# Fitting a minibinder to a Bet v I family protein

A surface that mixes charged and oily side chains poses a double problem. A binder must cover the nonpolar groups while supplying partners for any polar groups it takes away from water. The site considered here, on a Bet v I/Major latex protein domain-containing protein from Caesalpinioideae, presented that mixture across helices, loops and parts of strands.

Target sequence: MVSTLEEDLELKTSAVKFLEIFATRTYELATISPDIIQSLQITSGDWGTVGFTFLVHYTVDGVPQVAKEVVESINLIDLSITFRVIEGDLLDVYNSFRFLLKLTPNILSGSVLHWTLEYEKPSNDTPDPTSLMKEVIQVSKDVDAFVGSLI

The starting design was a helical minibinder of 71 residues: QSSSAGLPEETNLQYFKAVVAEFLAVREAAKKDPSIDTKKALKDLRKDLESYAPNIPKDNPEAKELLKEIQ

Predicted structure:
């Protein structure tokens, strides 16, 4: 059974500038949000190309985690990225896990960020990844602040 | 990997084109609701275009044509 958890965040940065961080300058996340992301290292492919993989060491509720992820898609028309977890702690809990990022330009200023966590629970007793979503949102706030400070 | 180096030229062009598309979408949305002040959004998007332009060949005809579209 596929489950989802969704959260929106209003951003001060434009959609494309924000998207670039996650799609192509993904290594910046460890510099931008070091309390949550301790390291992010490419493991195959090239930064910003569909199919590249990376190993990320991160923290959720003070607990160290590791994941290897593949970038399944980058769509510069839809302003979306899909990350699939291929190895790591999330797959000890879930049968599958994806992070879906989508941005909508805001006609006044900035953009709106839409995160979807998509996961398969092995049982009904498996918890939803609410703490992970909180960390994803905080990383996104840190990226928004970082890009905004470059003006 | 280098965070201070510019992106490859082809990657910069892809982001440049995406910002142009975003600019045009904002302008079209403003036509549908003229009461919305889009000046700040369009100004910020022009700044974003300028951030990608140095790493595109100056004589790139596609980039020049797209800049005319957002006049």
């Amino acid at each position: 059974m596929v489950s989802t958890l969704e959260e929106d965040l209003e951003l001060k940065t434009s959609a494309v500038k924000f998207l670039e961080i996650f799609a192509t300058r993904t290594y910046e996340l460890a510099t931008i949000s070091p309390d949550i992301i301790q390291s992010l290292q490419i493991t195959s492919g090239d930064w910003g190309t569909v199919g590249f993989t990376f190993l990320v060491h991160y923290t959720v509720d003070g607990v160290p985690q590791v994941a290897k992820e593949v970038v399944e898609s980058i769509n510069l028309i839809d302003l979306s990225i899909t990350f699939r977890v291929i190895e790591g702690d999330l797959l000890d809990v879930y049968n599958s896990f994806r992070f879906l990022l989508k941005l909508t330009p805001n006609i006044l200023s900035g953009s709106v960020l839409h995160w979807t966590l998509e996961y398969e629970k092995p049982s009904n007793d498996t918890p939803d990844p609410t703490s992970l979503m909180k960390e994803v949102i905080q990383v996104s706030k840190d990226v928004d602040a970082f890009v905004g400070s470059l003006i | 990997q280098s965070s201070s180096a510019g992106l490859p030229e082809e990657t910069n062009l892809q982001y440049f084109k995406a910002v142009v598309a975003e600019f045009l979408a904002v302008r079209e949305a403003a036509k549908k609701d003229p009461s919305i002040d889009t000046k700040k959004a369009l100004k910020d998007l022009r700044k974003d275009l300028e951030s990608y332009a140095p790493n595109i060949p100056k004589d790139n005809p596609e980039a020049k044509e797209l800049l005319k579209e957002i006049q």

All structures and binding effects described here were predicted rather than measured, and may be mistaken. Each trial made one or more substitutions in the baseline, meaning the best binder so far, and was compared with it.

## Trial 1: Position 26

Changing Val26 to Met, in the binder's first helix, was predicted to be neutral. Both side chains rested against Ile107 in a target loop, so the longer, more flexible methionine found no new partner. A backbone hydrogen bond between binder Ala41 and target Leu108 disappeared without an evident net cost. The baseline kept valine.

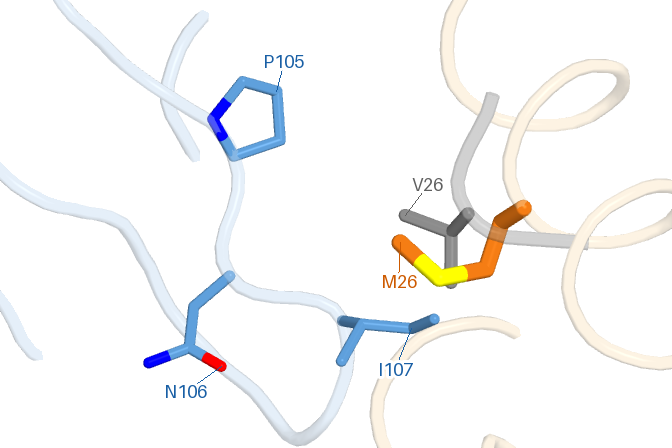
Val26 to Met near target Pro105, Asn106 and Ile107, with the old side chain in gray, the new one in orange and the target's residues in blue. Throughout, dashed lines are the polar contacts of just the one model drawn; the discussion ignores those that don't recur across predictions.

## Trial 2: Positions 19, 22 and 51

Val19 to Leu, Glu22 to Met and Ser51 to Ala were together predicted to be strongly deleterious. In the baseline's first helix, Val19 had touched target Val16 and Glu22 had touched target Pro105, while Ser51 in the second helix had hydrogen-bonded to target Lys17. Alanine cannot make that side-chain bond, but the variant could not be placed reliably on the target, so the cause remained unresolved.

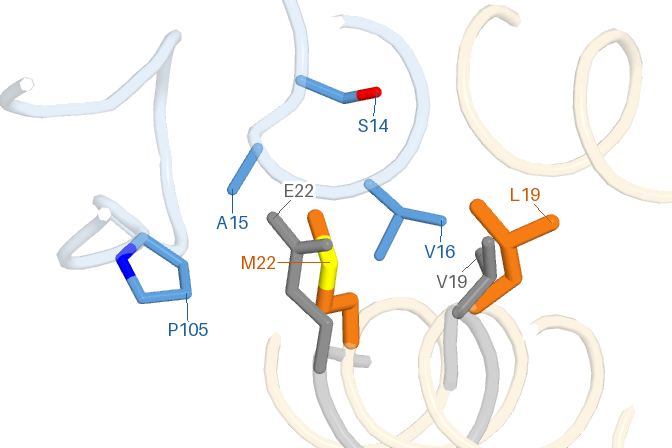
Glu22 to Met and Val19 to Leu, with target Ser14, Ala15, Val16 and Pro105.

## Trial 3: Position 40

With Lys40 changed to Asn, the modelled interface deteriorated sharply. The long lysine had reached from the second helix to target Ser109, whereas asparagine made no lasting contact. Binder Ile36 and Ala41 also let go of that target loop, and binder Tyr15 lost its hydrogen bond to target Thr24, though it gained contact with target Leu19. Lysine's reach may have helped hold the loop against the binder.

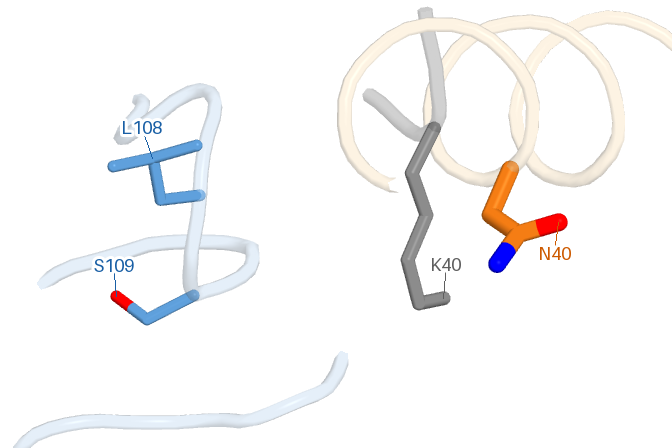
Lys40 to Asn beside target Leu108 and Ser109.

## Trial 4: Positions 2, 22 and 41

A variant combining Ser2 to Ala, Glu22 to Phe and Ala41 to Glu was far inferior by the score. Position 2 stayed clear of the target. Phe22 touched target Pro105 and Ile107, while Glu41 met that isoleucine but lacked the backbone bond to target Leu108. Binder Ile36 and Lys40 left the loop, and the bond from binder Tyr15 to target Thr24 broke. The larger side chains may have disturbed the fit, though neither was tested alone here.

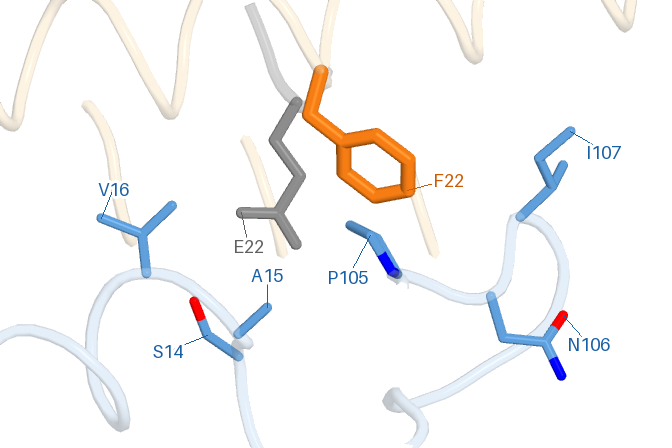
Glu22 to Phe, with target residues including Val16, Pro105 and Ile107.

## Trial 5: Position 48

Substituting Asp48 to Asn gave a design that was predicted to bind worse. Asparagine, in the second helix, preserved both the hydrogen bond to target Ser14 and the contact with target Lys17. It lacks aspartate's negative charge, however, so weaker attraction to that lysine was a plausible cause. Binder Lys40 and Ala41 also lost their holds on the target loop.

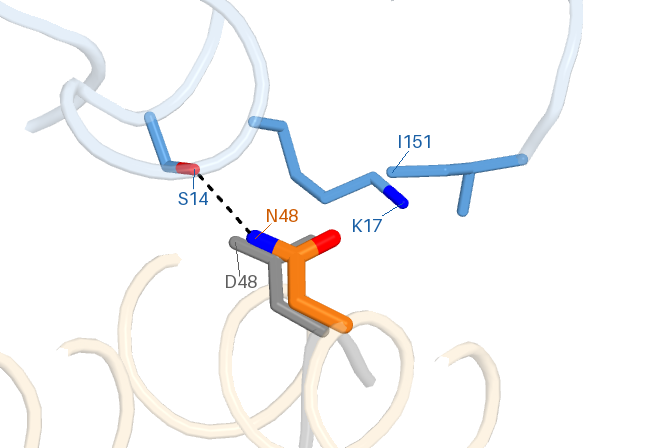
Asp48 to Asn among target Ser14, Lys17 and Ile151.

## Trial 6: Positions 1, 15 and 18

The modelled interface deteriorated greatly after Gln1 to Lys, Tyr15 to His and Ala18 to Gly, and no reliable bound arrangement emerged. Gln1 had been free of the target, but Tyr15 in the first helix had spanned target Val16, Glu20, Thr24 and Leu76, with a hydrogen bond to the threonine. Binder Ala18 had also covered that valine. Histidine is shorter than tyrosine, and glycine removes a methyl group and tends to loosen helices, so either could have contributed.

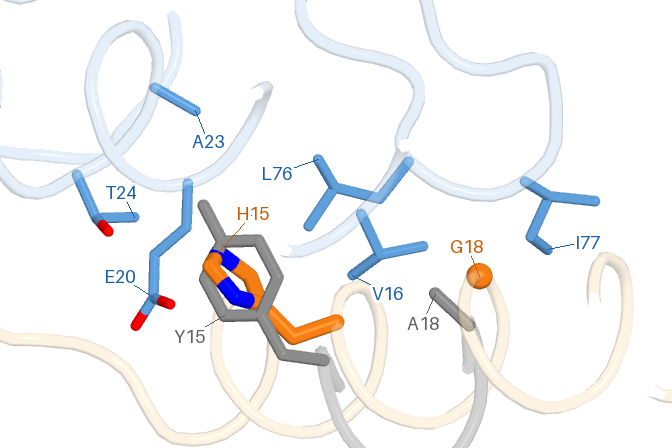
Tyr15 to His and Ala18 to Gly, with target residues including Val16, Glu20, Thr24 and Leu76.

## Trial 7: Positions 22, 48 and 51

Glu22 to Tyr, Asp48 to Asn and Ser51 to Lys produced a binder predicted to bind much worse. Its position on the target was too uncertain to read new contacts. Asp48 and Ser51 had both engaged target Lys17, and replacing them removed a negative charge and added a positive one, which could have caused repulsion. The effect of a bulky tyrosine near target Pro105 could not be separated from this.

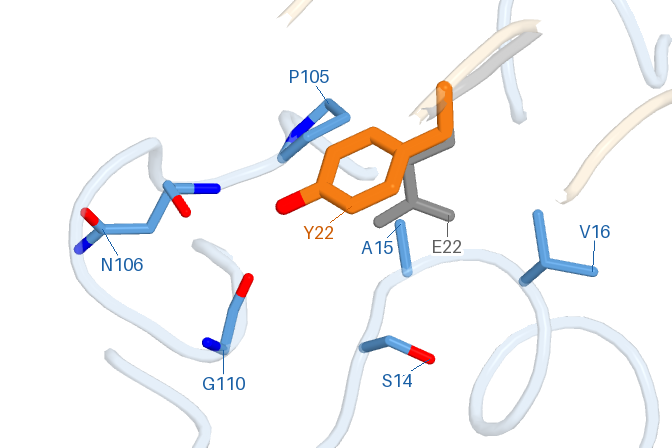
Glu22 to Tyr, with the variant laid onto the earlier design's pose near target Val16, Pro105 and Asn106.

## Trial 8: Position 19

On its own, Val19 to Ile was predicted to be deleterious. Isoleucine lay against target Val16 just as valine had, so the contacts did not explain the decline. There may have been little room for an extra carbon, which would also fit the earlier variant containing leucine here.

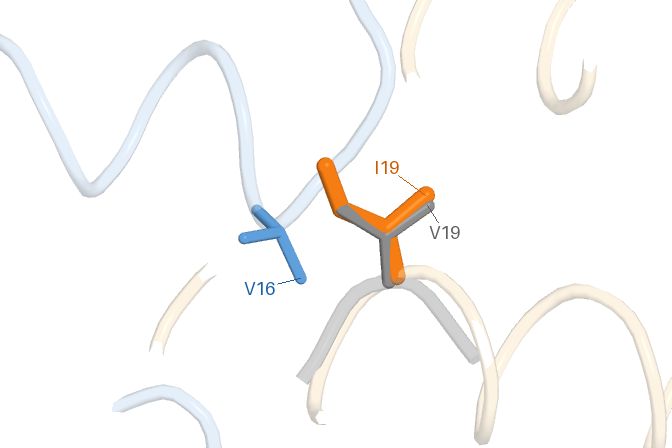
Val19 to Ile next to target Val16.

## Trial 9: Positions 3, 26 and 29

Ser3 to His, Val26 to Ile and Ala29 to Trp left the design markedly inferior by the score. Ser3, in the binder's N-terminal loop, had made a hydrogen bond involving backbone with target Arg25, and histidine did not replace it. Ile26 and Trp29 still met target Ile107. However, binder Tyr15 lost its contact with target Val16 and its bond to target Thr24, and binder Ala41 lost its backbone bond. Tryptophan's bulk may have wedged the surfaces apart, but it was only one candidate.

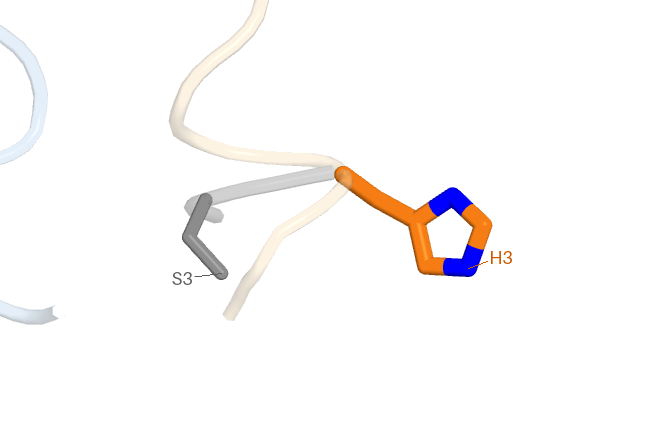
Ser3 to His, with the old binder laid onto the new pose and no target residue near enough to draw.

## Trial 10: Positions 1, 12 and 22

After Gln1 to Asn, Asn12 to Gln and Glu22 to Pro, the binder was predicted to bind worse. Positions 1 and 12 had no stable target contact in either form, and Pro22 gave up the contact with target Pro105. The binder shifted, bringing its Tyr52 onto target Val16 while loosening its Tyr15 and parting its Ala29 from target Ile107. Proline lacks the backbone NH that a helix needs, so distortion of the first helix was a reasonable suspect.

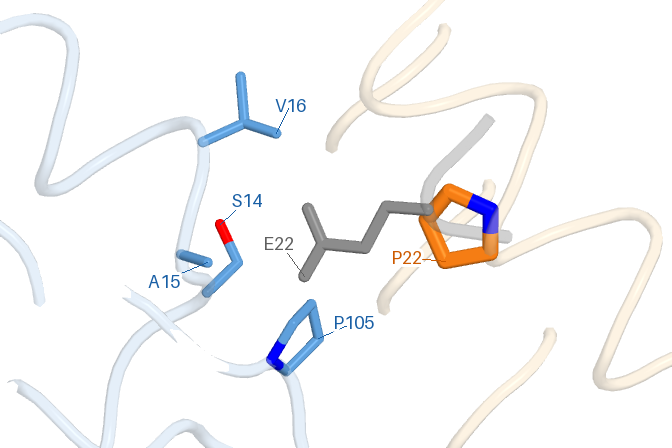
Glu22 to Pro, with target Ser14, Ala15, Val16 and Pro105.

## Trial 11: Positions 2, 3 and 19

Ser2 to Asn, Ser3 to Pro and Val19 to Thr were jointly predicted to be beneficial. Asn2 remained off the target, and Thr19 only grazed target Val16. Pro3 exchanged the hydrogen bond to target Arg25 for packing against that arginine and target Leu150. In a loop, proline can restrict motion while offering a nonpolar ring, which may have helped, though no substitution was isolated. All three entered the baseline.

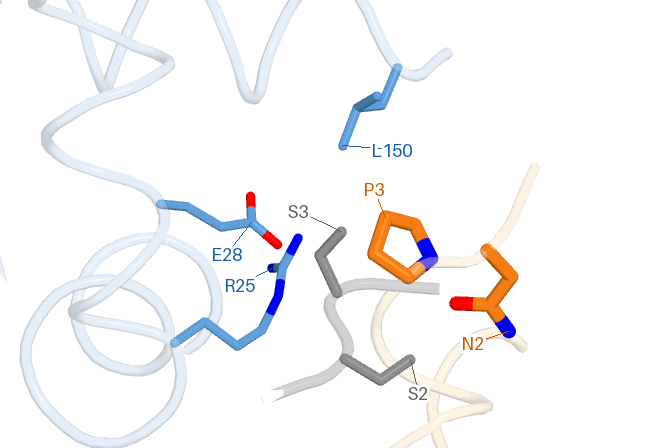
Ser3 to Pro and Ser2 to Asn near target Arg25, Glu28 and Leu150, with the old binder laid onto the new pose.

## Trial 12: Positions 1, 22 and 52

Gln1 to Glu, Glu22 to Pro and Tyr52 to Phe caused the modelled interface to deteriorate severely. Position 1 still made no steady contact. In the new baseline, Glu22 had hydrogen-bonded to the backbone of target Ala15 and Val16 and packed against both and Pro105, all of which proline abandoned. Tyr52, in the second helix, had touched target Val16, Lys17 and Glu20 and hydrogen-bonded to the glutamate. Lacking the hydroxyl, Phe52 kept only the packing with that glutamate. Binder Leu7 and Tyr15 lost interactions too, and either proline or phenylalanine might have been responsible.

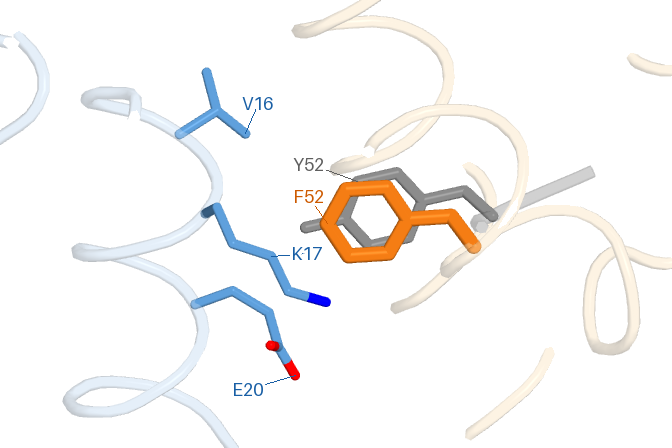
Tyr52 to Phe facing target Val16, Lys17 and Glu20.

## Trial 13: Positions 3, 22 and 47

The combination of Pro3 to Tyr, Glu22 to Arg and Lys47 to Ser was predicted to be highly deleterious. Tyr3 lost proline's contacts with target Arg25 and Leu150, Arg22 retained only target Pro105, and Ser47 in the second helix no longer reached target Ile151. The binder moved, and its Leu7 and Val26 also lost contacts. With three attachment points altered at once, no single cause could be identified.

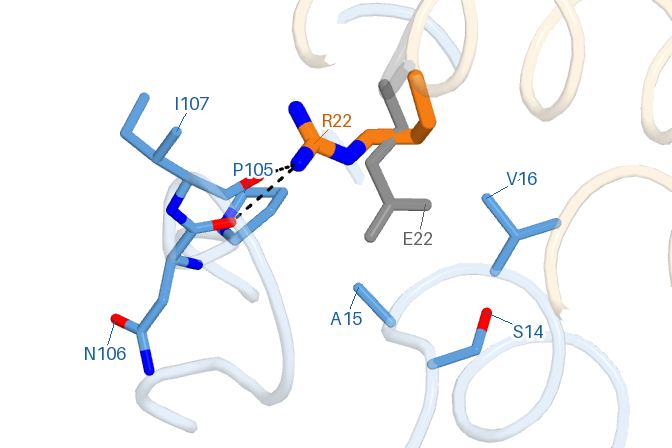
Glu22 to Arg, with target residues including Val16, Pro105 and Ile107.

## Trial 14: Position 22

Glu22 to Ile made a design that was predicted to bind better. Isoleucine kept the contact with target Pro105 while giving up glutamate's hydrogen bonds and packing at target Ala15 and Val16. Binder Ala41 gained packing against target Leu108, and binder Ala18 slipped off target Val16. A compact hydrocarbon may have suited this spot better than a charge that is costly to strip of water. Nonpolar character was no guarantee, since methionine and phenylalanine had appeared in poorer variants, albeit with other changes. Ile22 was carried forward.

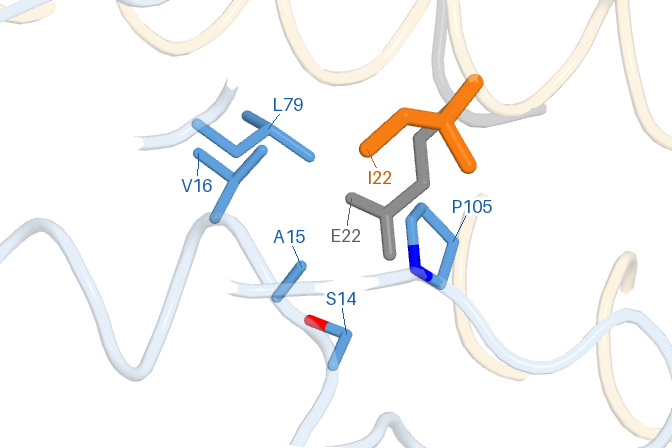
Glu22 to Ile, with target residues including Val16, Leu79 and Pro105.

## Trial 15: Position 41

Ala41 to Glu, this time alone, was inferior by the score. Glutamate touched target Ile107, Leu108 and Ser109 and hydrogen-bonded to the backbone of target Gly110, but the backbone-to-backbone bond with the leucine was gone. Although binder Tyr15 and Ala18 gained contacts, binder Pro3 left target Arg25, and binder Ser4 lost hydrogen bonds to target Lys17 and Glu20. As in trial 4, the long side chain may have prevented the two backbones from meeting closely.

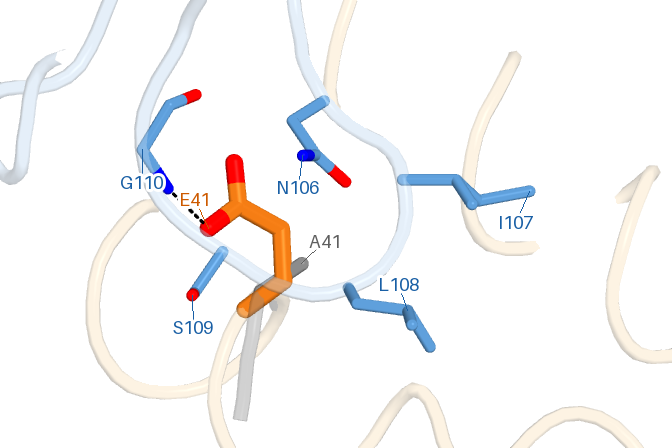
Ala41 to Glu beside the target loop from Asn106 to Gly110.

## Trial 16: Positions 41, 53 and 63

With Ala41 to Gly, Ala53 to Trp and Ala63 to Leu, the modelled interface improved. Gly41 lost alanine's packing against target Leu108 but kept the backbone bond, and binder Ala18 returned to target Val16. Trp53 in the second helix and Leu63 in the third made no steady target contact, so any effect of theirs was probably indirect. Glycine may have eased the loop's approach, but the contacts did not settle which substitution helped. All three were kept.

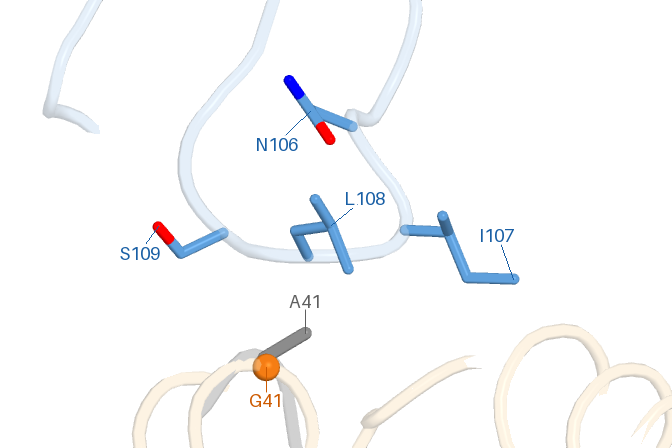
Ala41 to Gly beside target Asn106, Ile107, Leu108 and Ser109.

## What the predictions favored

The best design came from trial 16 and carried Asn2, Pro3, Thr19, Ile22, Gly41, Trp53 and Leu63. It was predicted to bind far better than the starting design, with a confidently modelled interface.

Final sequence: QNPSAGLPEETNLQYFKATVAIFLAVREAAKKDPSIDTKKGLKDLRKDLESYWPNIPKDNPELKELLKEIQ

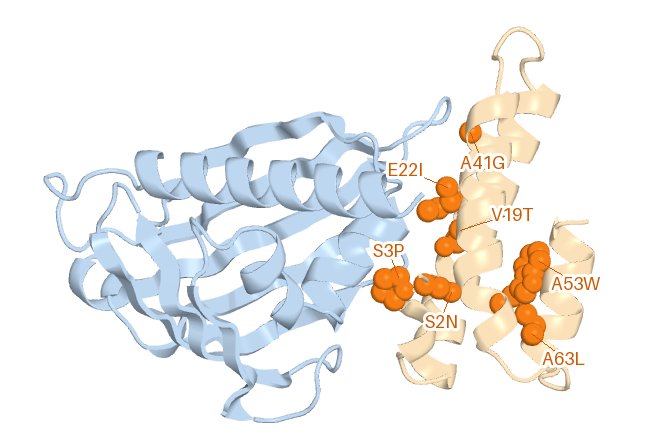
The whole final complex, with the target in pale blue, the binder in pale orange and the side chains that differ from the start as orange spheres.

Along the target's helix, the predictions favored aromatic rings bearing hydroxyls. Binder Tyr15 and Tyr52 covered target Val16 and hydrogen-bonded to target Thr24 and Glu20 respectively, although neither was substituted alone. Target Lys17 was best served by a negative charge at binder position 48, with binder Ser4 and Ser51 as small polar partners. Binder Pro3 and Leu7 added nonpolar packing around target Arg25.

On the other side of the site, the favored design set binder Ile22 against target Pro105 and surrounded target Ile107 with modest hydrocarbon side chains from binder Val26, Ala29 and Ile36. It used the long binder Lys40 to reach target Ser109, and a very small residue at position 41 to pair backbones with target Leu108.

The single substitutions argued against shortening binder Lys40, neutralizing Asp48, enlarging position 19 or placing glutamate at 41. Combined substitutions gave weaker warnings against proline in the first helix and a positive charge facing target Lys17. Overall, the predictions favored compact packing that preserved the backbone pairing and the tyrosine hydrogen bonds over larger side chains that merely touched more of the target.